The starting design is a 94-residue minibinder with two helices and five strands, set against a largely helical face of PA-phosphatase from Sphingomonas lenta.

Target: MSYPGPTPVKDFSKLANPFEDAETAVEKIDVTVTEAVAEQSERPWVRVLGFLSEVGDQPPMRVLTLGTTAAGLALRDPRLTRTGLRMFAAHTLATAIKTVIKRSIDRTRPDVALETRYRMERGESREHDLSSFPSGHTAGALAVTQALARDYPQTTAPGLAFSAWVGAMQIPRCKHFVSDVAAGAVIGWAAEQASSRLFDWAEEKLATSGS

Starting design: DEERFRDEYNLDTPEGYRRYLALRELFFRYLEAAAADNGTITYSEDDNTVKFTFTGDGEVTAEMKKDDDTITLIFTQKNDDGNELTLEFVFTKQ

Predicted complex (target, then binder):
């Protein structure tokens, strides 16, 4: 009678690939990058720079855009005032677009998928763990800094650097995939383009109708 | 273009002043919208101090102080764990 001896204990997470359902070329690139940087998420430099990148979150960006407007009013500086209002409008539109998309697509965040199972599908989940796509930090930060650059072009390079930092830190923190960040950047760029045109149109109408 | 802004928002003309007042009206409408979305916005008029406070996943405040032609915006972000970030943004009138 030959019963096999005990088999070696194997890591079921390795045997049950958590990214098995990542089938598209874009998803495979996303997974490759995430697996390459996942161990960095616990490093002190990622924790510090990641915490600092939270200034790109929705509440701090709203405060910064409204604070910029208030500073413009206090200085009686119409250019600074206009810029703050443009930044707020761009951020608001980027946030609205991002929220609509997040409520239409369920995508498992990288940190959750590494401990459970990745999926991406149409869905209306409002759970944080399924709200990976797209990156709201990236969309908001780029919309705000792009709006700033319209009135203050010298801020273009530092604004892009800030937006890149906010978006890029989401990846080693395992909060977003590369494609979530890329989509967020497209949304932020497009939202600023649209909101700036609408802002200019509304500004013209309100100024003339008030007389 | 800086020359265009100076022409359109020349505060010494009635049209430029009216355009500036329209911007101020939009600011207060934005404050109303932000308050409806995030709960509490408070402000103080002491020494030209304006304070914004948002509550939710943490506390974010900004305090603005005016000194001559300089505005200092003091931004404080505090998470639920008590970690705190304070930044100062200095604006100088050109």
């Amino acid at each position: 009678m030959s019963y096999p001896g005990p088999t070696p204990v194997k890591d079921f997470s390795k045997l049950a690939n958590p990214f098995e359902d990542a089938e598209t070329a874009v998803e495979k690139i996303d997974v490759t990058v995430t697996e390459a940087v996942a161990e960095q998420s616990e490093r002190p430099w990622v924790r510090v720079l990641g915490f600092l990148s939270e200034v790109g979150d929705q509440p701090p960006m709203r405060v910064l855009t409204l604070g910029t407007t208030a500073a413009g009013l206090a200085l009686r500086d119409p250019r600074l005032t206009r810029t703050g209002l443009r930044m707020f409008a761009a951020h608001t539109l980027a946030t609205a677009i991002k929220t609509v998309i997040k409520r239409s697509i369920d995508r498992t965040r990288p940190d959750v998928a590494l401990e459970t199972r990745y999926r991406m599908e149409r869905g209306e989940s409002r759970e944080h763990d399924l709200s990976s796509f797209p990156s709201g930090h990236t969309a908001g930060a780029l919309a705000v800094t792009q709006a700033l650059a319209r009135d203050y072009p010298q801020t273009t390079a530092p604004g892009l650097a800030f937006s890149a930092w906010v978006g890029a830190m989401q990846i080693p923190r395992c909060k977003h995939f590369v494609s979530d960040v890329a989509a967020g950047a497209v949304i932020g760029w497009a939202a600023e383009q649209a909101s700036s045109r609408l802002f200019d149109w509304a500004e013209e109408k309100l100024a003339t109708s008030g007389s | 273009d800086e020359e265009r802004f100076r022409d359109e928002y020349n505060l010494d003309t009635p049209e430029g002043y009216r355009r500036y007042l329209a911007l101020r009206e939009l600011f207060f409408r934005y404050l109303e919208a932000a308050a409806a979305d995030n709960g509490t916005i408070t402000y103080s008029e002491d020494d030209n101090t304006v304070k914004f406070t948002f509550t939710g996943d943490g506390e974010v405040t900004a305090e603005m102080k005016k000194d001559d032609d300089t505005i200092t915006l003091i931004f404080t972000q505090k998470n639920d764990d008590g970690n705190e970030l304070t930044l100062e943004f200095v604006f100088t009138k050109q």

All structures and binding outcomes here are computed predictions, with no experiment behind them.

The binder's strands cover a mostly nonpolar stretch of the target from Phe51 to Leu75. Its helices lie over target Leu73, Pro78 and Leu85, with salt bridges to target Arg62 and Arg79. Each mutant is built on the best design so far, called the baseline, and all swaps are in the binder.

## Mutant 1

F27E/K93G is predicted to impair binding. Binder Phe27 lies on target Leu66, Thr69, Ala70 and Leu73, a patch that glutamate abandons for Thr81 and Leu85. Gly93 loses a hydrogen bond to the backbone of target Leu75. A charge probably suits this nonpolar surface poorly, though either swap could be responsible.

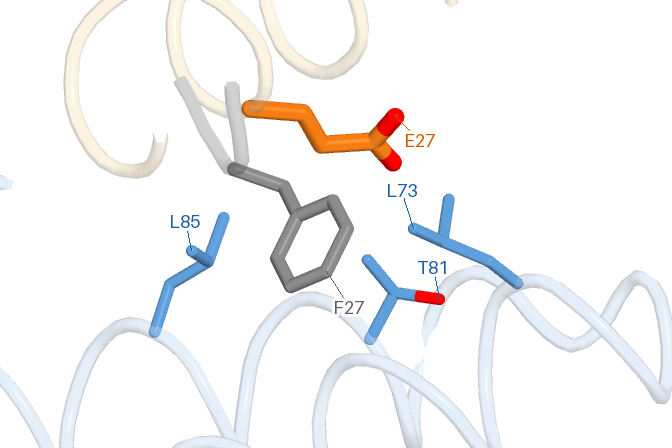
F27E, with the old binder overlaid on the new pose: old side chain gray, new one orange, and target Leu73, Thr81 and Leu85 blue. Dashes in these pictures mark polar contacts in a single prediction; the text counts only contacts that most of the models share.

## Mutant 2

E2Q/E8L is expected to be a stronger binder and becomes the baseline. In the first helix, Gln2 gives up the salt bridge to target Arg79, while Leu8 reaches target Glu203 and Ala207, where glutamate had no lasting contact. New packing and the removal of an acid near another acid may outweigh the lost bridge.

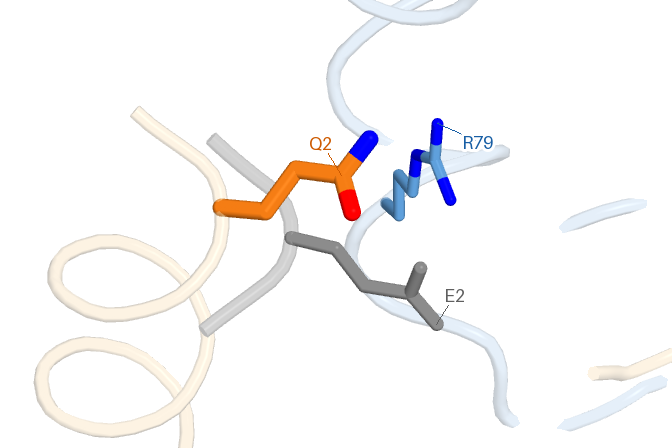
E2Q beside target Arg79.

## Mutant 3

L8E/Y30E/N38D/M64F is predicted to be strongly deleterious. No reliable pose emerges, so new contacts cannot explain the result. In the baseline, Leu8 rests on target Glu203 and Ala207, and Tyr30 on target Leu66, Leu85 and Phe88. Acids plausibly suit neither site.

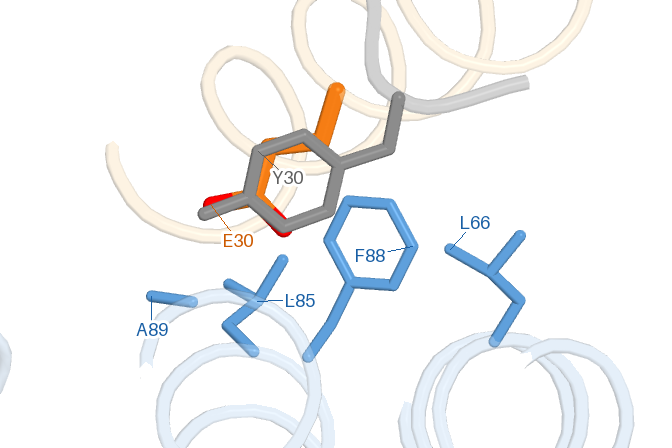
Y30E with target Leu66, Leu85, Phe88 and Ala89.

## Mutant 4

V60Y/K66Y is expected to be a much weaker binder. In the third strand, Val60 fits against target Pro59, Pro60 and Val63, and tyrosine loses the Pro60 contact. Tyr66 packs against target Ala74 but lacks lysine's hydrogen bond to its backbone. Excess bulk and the missing bond may both matter.

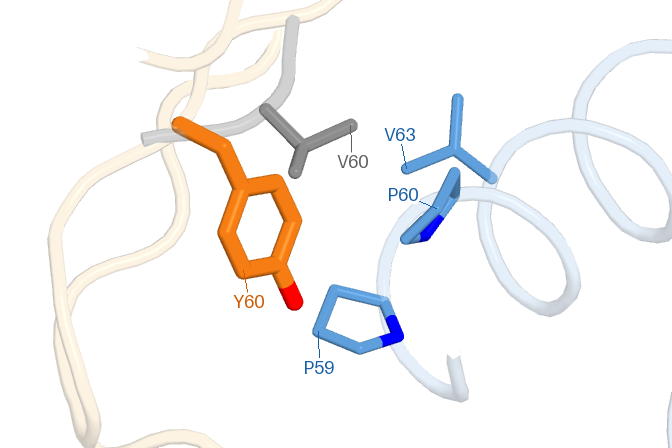
V60Y against target Pro59, Pro60 and Val63.

## Mutant 5

L8T/F75L is predicted to be neutral, and the baseline stands. Thr8 only grazes target Ala207. In the fourth strand, binder Leu75 keeps target Pro60 and Val63 and exchanges Val55 for Leu64. Binder Leu87 takes over target Val55, which may offset the losses.

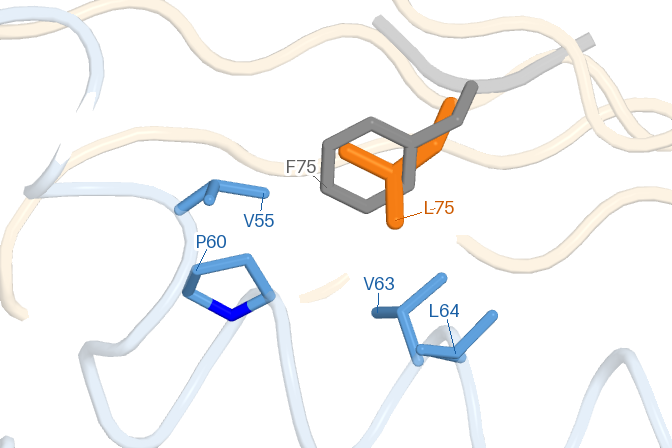
F75L among target Val55, Pro60, Val63 and Leu64.

## Mutant 6

Q2E/F75Q is predicted to improve binding and is carried forward. Glu2 restores the salt bridge to target Arg79. Gln75 packs less widely than phenylalanine, but stays on target Val63 and hydrogen-bonds to the backbone of Pro60. An amide can find a carbonyl partner even among nonpolar side chains, although the two swaps' contributions cannot be separated.

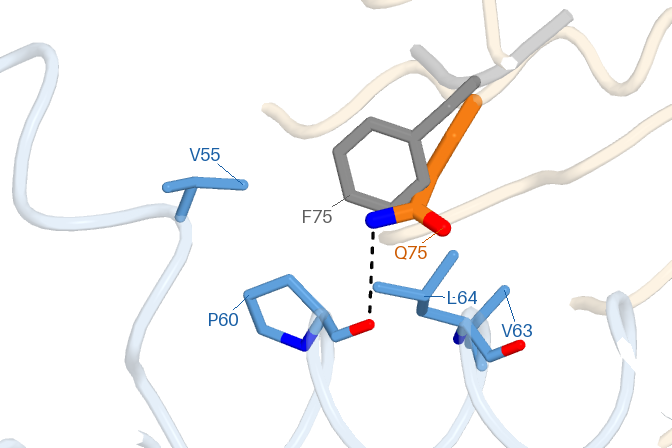
F75Q among target Val55, Pro60, Val63 and Leu64.

## Mutant 7

With V60W/Q77F, a weaker binder is expected. Trp60 keeps target Pro59 and Pro60 but loses Val63. Binder Gln77 touches target Pro60 and hydrogen-bonds to the backbone of Glu54, whereas phenylalanine turns to target Phe51. The aromatic contact apparently does not repay these losses.

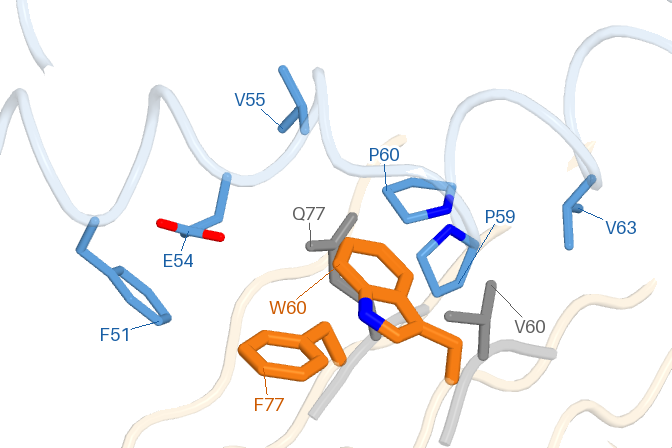
V60W/Q77F near target Phe51, Glu54, Pro59, Pro60 and Val63.

## Mutant 8

Y9M/Q75W is predicted to impair binding severely. Met9 loses tyrosine's hydrogen bond to target Glu203 and most of its contact with Pro78. Trp75 covers target Pro60, Val63 and Leu64 but forfeits the backbone bond. Added nonpolar surface seems a poor substitute for the two polar links.

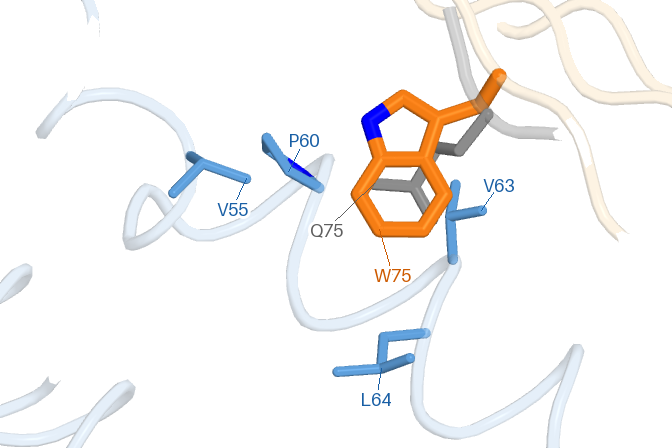
Q75W with target Val55, Pro60, Val63 and Leu64.

## Mutant 9

F5R/L23A/F52V/Q75L is expected to bind far more weakly. Arg5 leaves the site phenylalanine fills on target Pro78, Arg79 and Arg82. Ala23 falls short of target Thr81 and Arg82, Val52 no longer holds target Val63, Leu66 or Gly67, and binder Leu75 cannot make glutamine's hydrogen bond. The damage is probably cumulative.

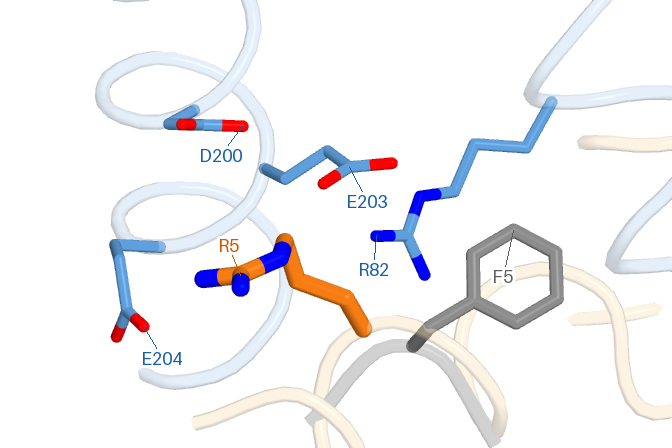
F5R, with the old binder overlaid on the new pose, near target Arg82, Asp200, Glu203 and Glu204.

## Mutant 10

The prediction for F5L/Y43W/V60T/F91H is strongly deleterious. Leu5 loses target Pro78, and Thr60 loses target Pro60. In the last strand, Phe91 spans target Thr68, Ala71 and Leu80, while the more polar histidine keeps only Leu80. Trp43 gains packing on target Ala70 and Leu73, seemingly too little to compensate.

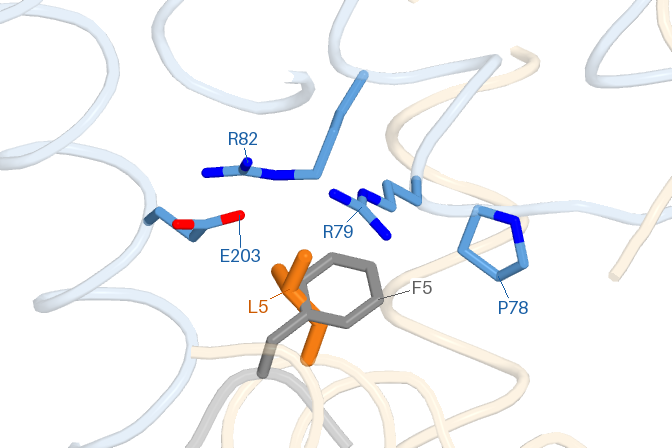
F5L beside target Pro78, Arg79, Arg82 and Glu203.

## Mutant 11

Y9F/Y20F/Q75F/Q77Y is predicted to impair binding greatly. Each swap removes a hydrogen bond to the target: Tyr9's to Glu203, and those from Tyr20, Gln75 and Gln77 to the backbones of Leu73, Pro60 and Glu54, respectively. Their packing largely survives except at position 9, which suggests that the polar groups matter collectively.

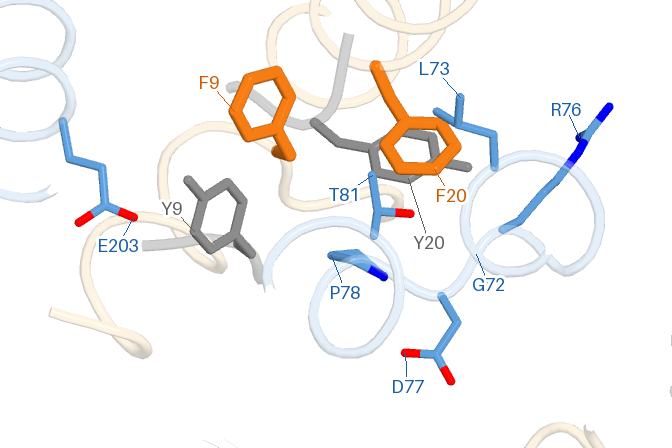
Y9F/Y20F with target Leu73, Arg76, Pro78 and Glu203.

## Mutant 12

From L11V/L23A/L26F/F52L, a much weaker binder is expected. Val11 slips off target Pro78, Ala23 and Phe26 merely brush target Leu85, and binder Leu52 only skims target Leu66 and Gly67. All the replacements are nonpolar, so size and shape appear to count as well as hydrophobicity.

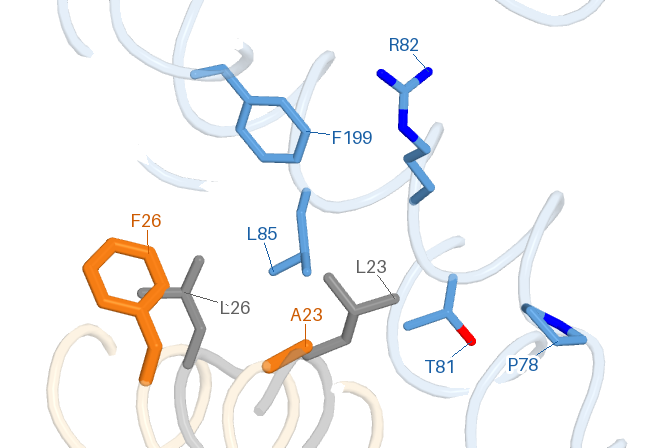
L23A/L26F near target Thr81, Arg82, Leu85 and Phe199.

## Mutant 13

L26F/M64F/Q77F/E84T is predicted to be highly deleterious. Phe64 keeps target Ala70 but loses Ala71, and Phe77 drops the bond to target Glu54. Contacts at binder positions 26 and 84 hardly change, though Tyr30 comes off target Leu85. Rigid rings may fit less well than the flexible chains they replace.

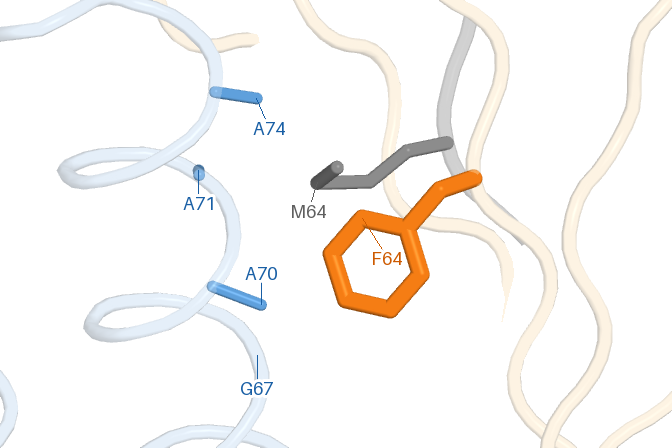
M64F over target Gly67, Ala70, Ala71 and Ala74.

## Mutant 14

Y20F/A22L/Q75H/N79G is expected to be a weaker binder. Leu22 gains packing on target Leu206, while Gly79 nearly lets go of target Phe51. Phe20 and His75 stay packed but lose the backbone bonds to target Leu73 and Pro60, again suggesting that packing does not replace them.

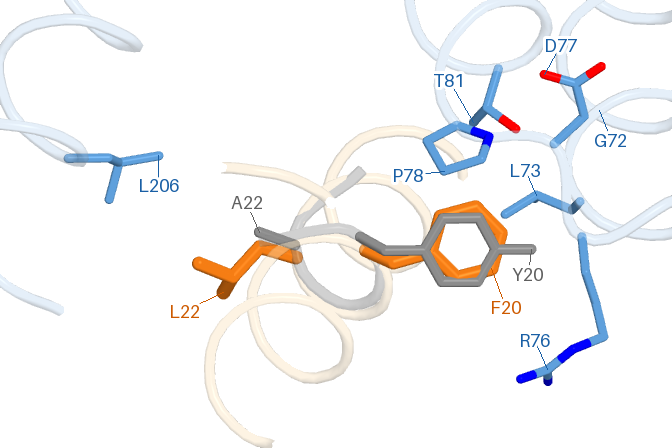
Y20F/A22L with target Leu73, Arg76, Pro78, Thr81 and Leu206.

## Mutant 15

Y20H/R24Q/K66S/L85G is predicted to impair binding sharply. Of tyrosine's target partners, His20 keeps only Pro78. Ser66 loses the backbone bond to target Ala74, and Gly85 has no side chain to cover target Phe51 and Leu52. Gln24 still touches target Leu73, so the other swaps are the likelier causes.

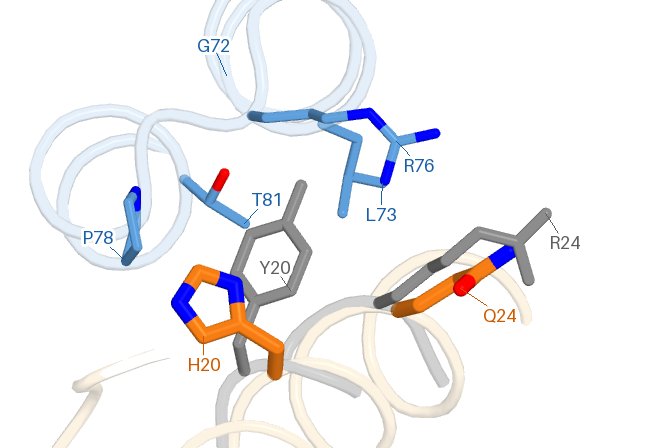
Y20H/R24Q beside target Leu73, Arg76 and Pro78.

## Mutant 16

I41F/V60S/M64L/L73M is predicted to be beneficial and becomes the baseline. Binder Leu64 adds target Gly67 to its contacts with Ala70 and Ala71, and Met73 reaches target Leu64 as well as Gly67. Ser60 keeps both target prolines but loses Val63, while position 41 remains off the interface. Elsewhere, binder Asn38 gains hydrogen bonds to target Gln58 and Arg62. A closer aliphatic fit over the small glycine may help, but no swap is tested alone.

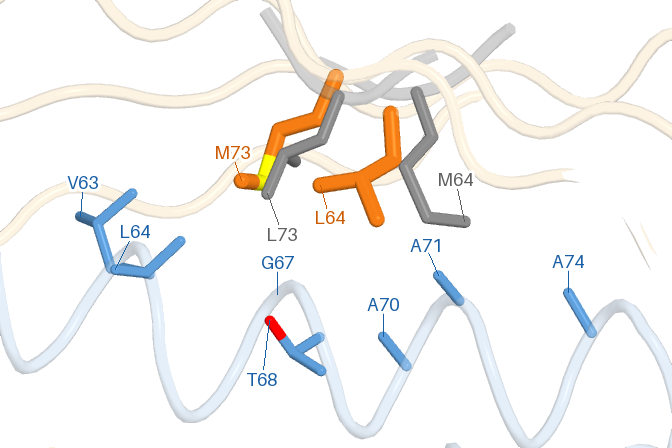
M64L/L73M over target Leu64, Gly67, Ala70 and Ala71.

## The resulting design

Mutant 16 is the best design overall and is expected to be a much stronger binder than the start, from which it differs by E8L/I41F/V60S/M64L/L73M/F75Q. Its interface is modelled with confidence.

Final design: DEERFRDLYNLDTPEGYRRYLALRELFFRYLEAAAADNGTFTYSEDDNTVKFTFTGDGESTAELKKDDDTITMIQTQKNDDGNELTLEFVFTKQ

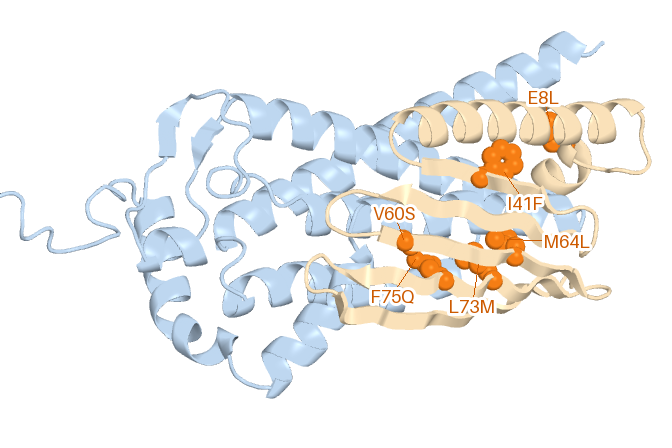
The final complex, with the target pale blue, the binder pale orange and side chains that differ from the start as orange spheres.

## What the target wants

The predictions favor a broad, closely fitted nonpolar surface, although every mutant combines swaps, so preferences at single positions are inferences. On the binder's helices, Phe5, Leu8, Leu23, Phe27 and Tyr30 supply the packing. On its strands, Phe52, Phe91 and aliphatic chains at 64 and 73 cover the target's small Gly67, Ala70 and Ala71, and a compact residue at 60 suits the target's prolines.

They also favor hydrogen bonds to the target's backbone from binder Tyr20, Lys66, Gln75 and Lys93, along with glutamine at 77, Tyr9 facing target Glu203 and Glu2 facing target Arg79. They disfavor acids at binder positions 27 and 30, smaller side chains at 23 and 52, rings at 60, 64 and 77, and trading a hydrogen bond for extra bulk.